# Mutations in an antibody Fv modelled against a Vibrionaceae protein

The target is the periplasmic component of an ABC-type Fe3+-hydroxamate transport system from Vibrionaceae, or possibly one domain of it.

Target sequence: MNKLALSAVAAAVALSAAVPAHAATLFGVKVGADAWFNDAKVNDSRSESDSNTSGSYYVAFEHFVPLVPNFRLRYTDVDNGIVSFGQTEYTAYYEILDNDAVAFDIGVTMSKFNSGKFDGQSFSEWQPNLYGNVELGIPMTPLSLFGDLNFGNYDSTSTVDGQAGVKWSIPLVAADLNLRAGYRVMDYDFDFIKGDGEFFADGWFIGAEIDI

Starting Fv, numbered sequentially along each chain: VH: EVQLQESGPSLVKPSQTLSLTCSVTGDSITSRRRSWIRKFPGNKLEYMGYIGRAGVPKYHPSLKSRISITRDTSKNQYYLQLNSVTTEDTATYYCARNPLDYWGQGTSVTVSS VL: DIVLTQSPATLSVTPGDSVSLSCRASQSVYKYLHWYQQKSHESPRLLIKYATELVSGIPSRFSGSGSGTDFTLSINSVETEDFGMYFCQQTYDRPSTFGGGTKLEIK

All structures and effects described here come from computation, not from experiment.

1. VL Y32→F, in CDR-L1, lowers predicted affinity. Both rings lie against target G195, but only tyrosine has a hydroxyl to hydrogen-bond with target D119. Losing that bond may contribute, although VH R53 also loses its salt bridge to target D44.

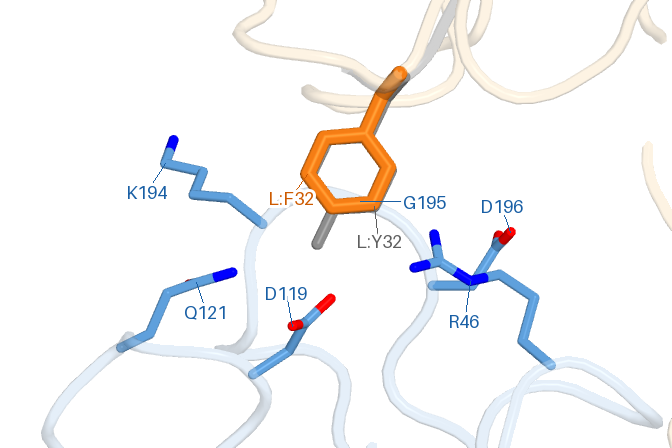
VL Y32→F near target D119 and G195, with the old side chain gray, the new one orange and target residues blue. Dashes in these pictures mark polar contacts in a single prediction; the discussion ignores those that don't recur across predictions.

2. With VH R53→K, in CDR-H2, the modelled interaction gets weaker. Arginine forms salt bridges with target D44 and D187 and rests against F200, whereas lysine only grazes D187. The charge is unchanged, so arginine's reach and flat guanidinium group probably matter.

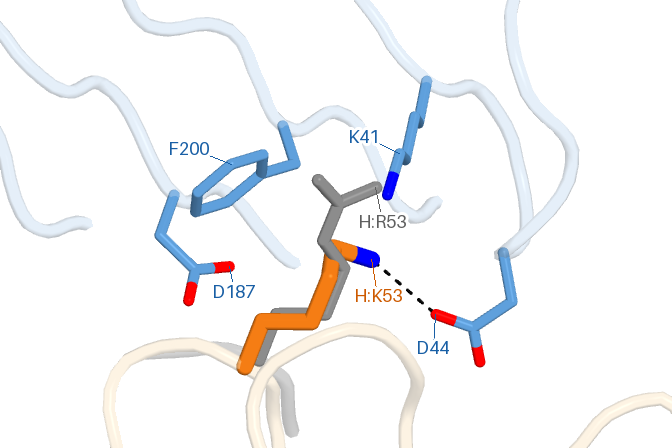
VH R53→K near target D44, D187 and F200, with the old binder laid onto the new pose.

3. VL Y50→R, in CDR-L2, is expected to reduce affinity. Tyrosine lies against target R46, while arginine finds no lasting contact. An aromatic ring is a plausible partner for a guanidinium group, and another positive charge is a poor one.

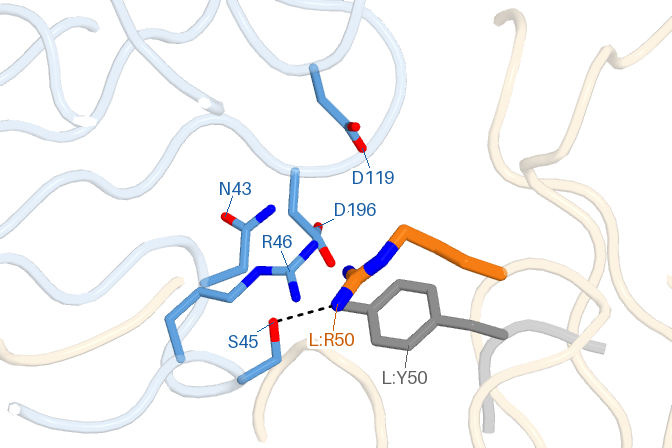
VL Y50→R beside target S45 and R46.

4. VL D93→S, in CDR-L3, makes the design less likely to bind, by the model. Aspartate forms a salt bridge with target K194, which the short, neutral serine merely brushes. The bridge from VH R53 to target D44 also disappears, so the cause may not be local.

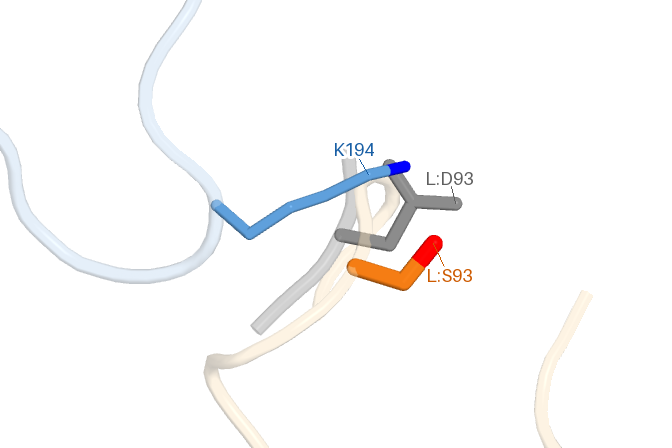
VL D93→S beside target K194.

5. Predicted affinity decreases with VL Y32→R. Arginine replaces the hydrogen bond to target D119 with a salt bridge but gives up the contact with G195. Elsewhere, among other shifts, VH R33 trades target D189 for D44. Matching a nearby charge apparently does not make up for the lost ring and the rearrangement.

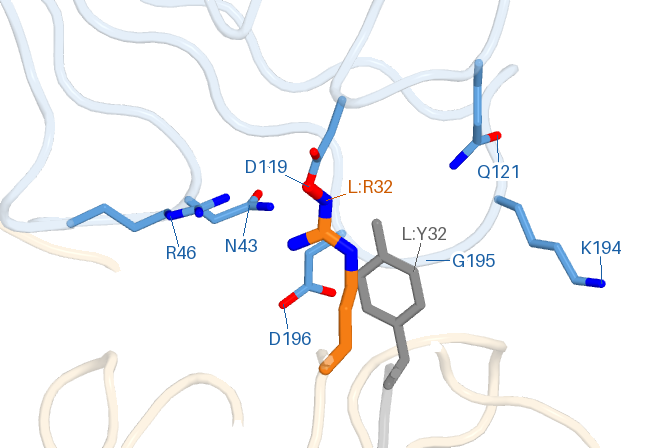
VL Y32→R near target D119 and G195.

6. VL Y50→K is predicted to destabilize the complex. Like arginine, lysine loses the packing against target R46 and gains no stable partner. Both results suggest that this spot suits a ring better than a cation.

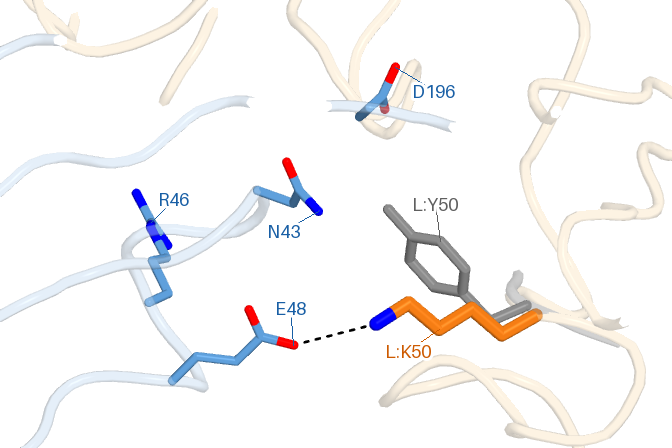
VL Y50→K near target N43 and R46.

7. The modelled interaction weakens with VL R94→H, in CDR-L3. Arginine lies against target D191 and forms a salt bridge with it, but the shorter, mostly neutral histidine holds no contact. The pose also shifts, and VH R53 loses target D44 and F200, so VL R94 may help position the Fv.

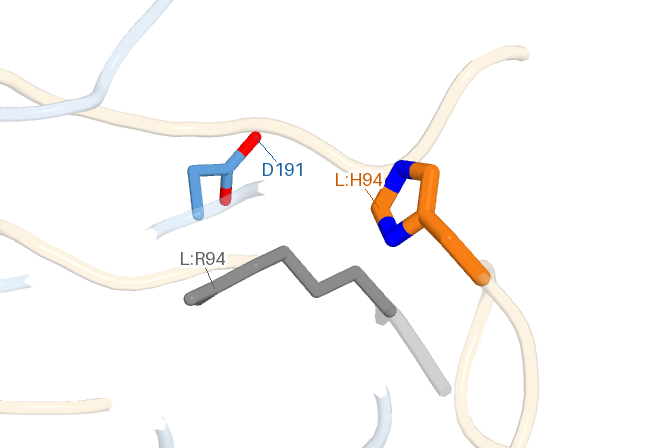
VL R94→H beside target D191.

8. VL K49→H, in the framework, is expected to enhance affinity greatly, and this variant becomes the working design. Lysine only grazes target S45, and histidine makes no persistent contact. The visible changes are in VH. There, R33 gains packing, a salt bridge and a backbone hydrogen bond with target D44 while losing its bridge to E198, and R53 loses its bridges to D44 and D187. Removing a positive charge may let the Fv settle differently, but the contacts do not clearly explain so large a gain.

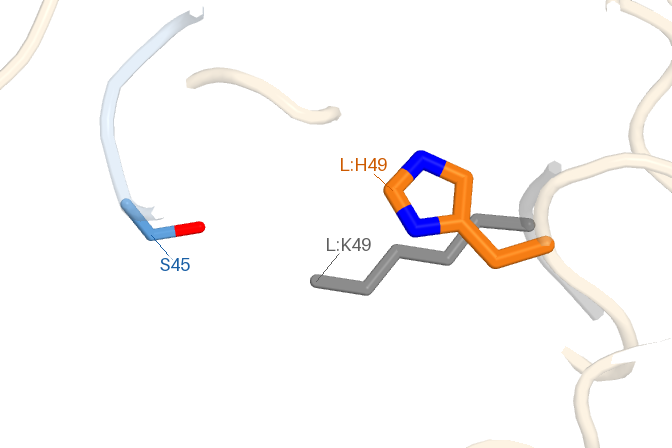
VL K49→H beside target S45.

9. With VH G52→L, in CDR-H2, predicted affinity increases, and the mutation is carried forward. Glycine has no lasting contact, whereas leucine rests against target D189. The backbone of VH R53 now hydrogen-bonds to target D187, VH K58 touches D189, and VL R94 gains a salt bridge to D189 while giving up hydrogen bonds to the target backbone. Leucine probably fills empty space and helps seat the surrounding residues.

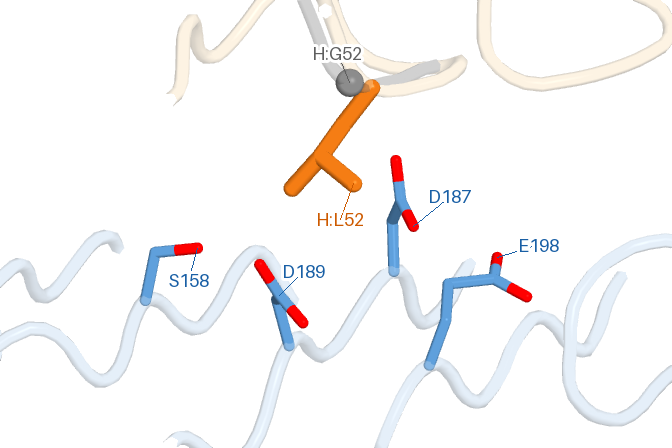
VH G52→L near target D187, D189 and E198.

10. VH A54→L, also in CDR-H2, is predicted to stabilize the complex and joins the working design. Both residues touch target V160 and D187 and hydrogen-bond to D187 through their backbone, so the larger leucine probably just covers more nonpolar surface. VH R33 gains a salt bridge to target D189. VL Y32 loses its hydrogen bond to D119, which suggests that this bond is dispensable here.

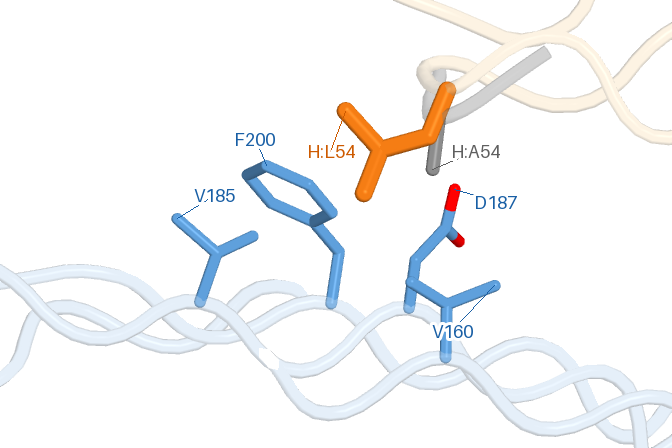
VH A54→L near target V160, V185, D187 and F200.

11. VL D93→S, now on the updated working design, leaves predicted affinity about the same and is not kept. Again the salt bridge to target K194 gives way to a glancing contact. The same local loss accompanied a decrease in variant 4, so the value of this bridge seems to depend on the rest of the interface.

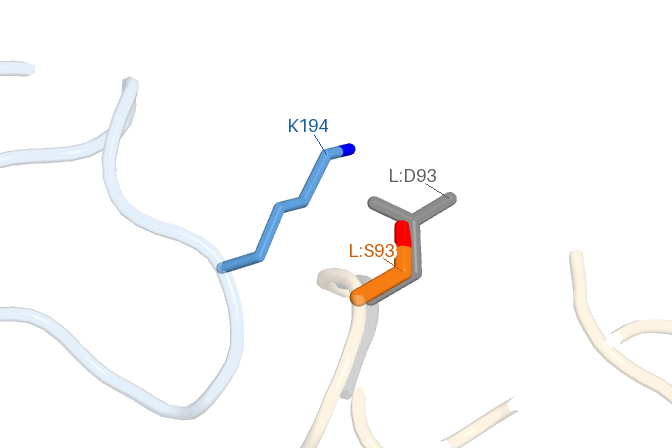
VL D93→S next to target K194.

12. VH L52→H makes the design far less likely to bind, by the model. Histidine still touches target D189 and adds a hydrogen bond to E198. However, VH R33 loses its salt bridge to D189, VH Y50 loses its packing there, and VH R53 regains bridges to D44 and D187. The polar ring seems to disturb the arrangement around D189 that leucine supports, at a cost the new bonds do not repay.

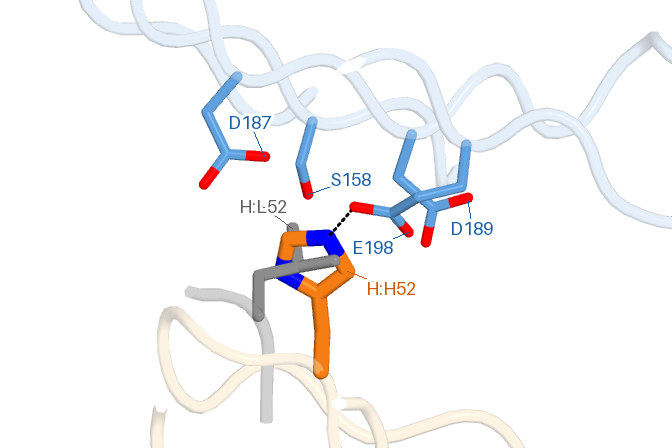
VH L52→H near target D189 and E198.

13. Predicted affinity falls sharply with VH R33→H, in CDR-H1. Arginine forms salt bridges with target D44, D189 and D196 and lies against E198. Histidine touches only E198, to which it hydrogen-bonds, and VH Y50 loses its hold on D189. This acidic cluster appears to need a long, positively charged side chain.

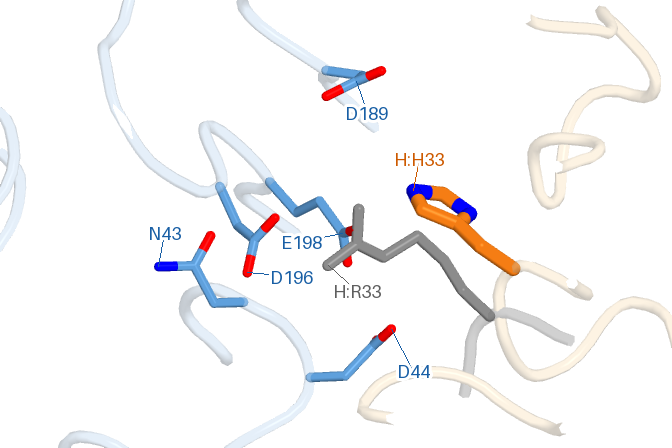
VH R33→H among target D44, D189, D196 and E198.

14. VL R94→H, applied to the current working design, makes the modelled interaction much weaker. Arginine now forms salt bridges with target D189, D191 and D196, while histidine only skims D191. VH K58 also loses a hydrogen bond to target S158. The penalty exceeds that of variant 7, plausibly because this arginine now does more.

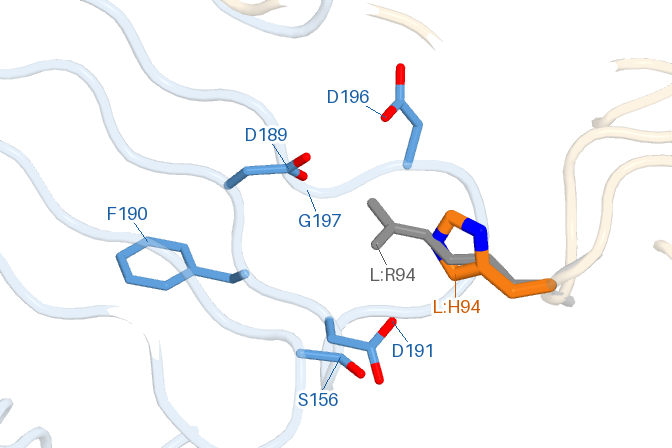
VL R94→H near target D189, D191 and D196.

15. VH L54→D is expected to reduce affinity greatly. Leucine sits against target V160 and D187, but the aspartate variant yields no reliable pose, so its contacts cannot be read. A carboxylate would probably be unwelcome beside both the nonpolar V160 and the negative D187.

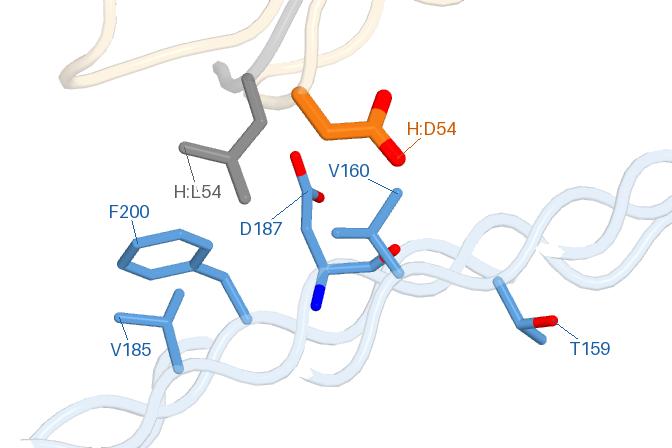
VH L54→D near target V160 and D187, with the variant laid onto the earlier design's pose.

The best design overall is variant 10, which carries VL K49→H, VH G52→L and VH A54→L. Its interface is modelled with confidence, and its predicted affinity is far above that of the starting Fv.

Final sequence: VH: EVQLQESGPSLVKPSQTLSLTCSVTGDSITSRRRSWIRKFPGNKLEYMGYILRLGVPKYHPSLKSRISITRDTSKNQYYLQLNSVTTEDTATYYCARNPLDYWGQGTSVTVSS VL: DIVLTQSPATLSVTPGDSVSLSCRASQSVYKYLHWYQQKSHESPRLLIHYATELVSGIPSRFSGSGSGTDFTLSINSVETEDFGMYFCQQTYDRPSTFGGGTKLEIK

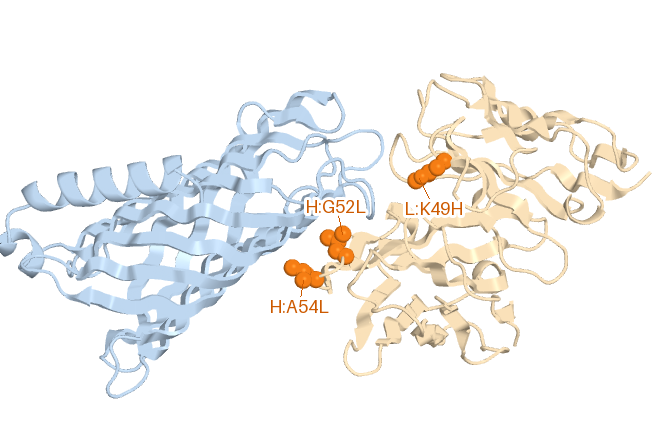
The final complex, with the target pale blue, the binder pale orange and the side chains that differ from the start as orange spheres.

The predictions favor a binder that meets the target's acidic residues, D44, D189, D191, D196 and E198, with arginines at VH 33, VH 53 and VL 94. They favor leucine at VH 52, against target D189, and at VH 54, against V160 and D187. Tyrosine is preferred at VL 32, on target G195, and at VL 50, on R46. Histidine does better than lysine at VL 49, apparently indirectly, while the bridge from VL D93 to target K194 matters little in the final design. The changes to avoid, by the model, are shortening those arginines, placing a cation at VL 32 or VL 50, and putting histidine at VH 52 or a negative charge at VH 54.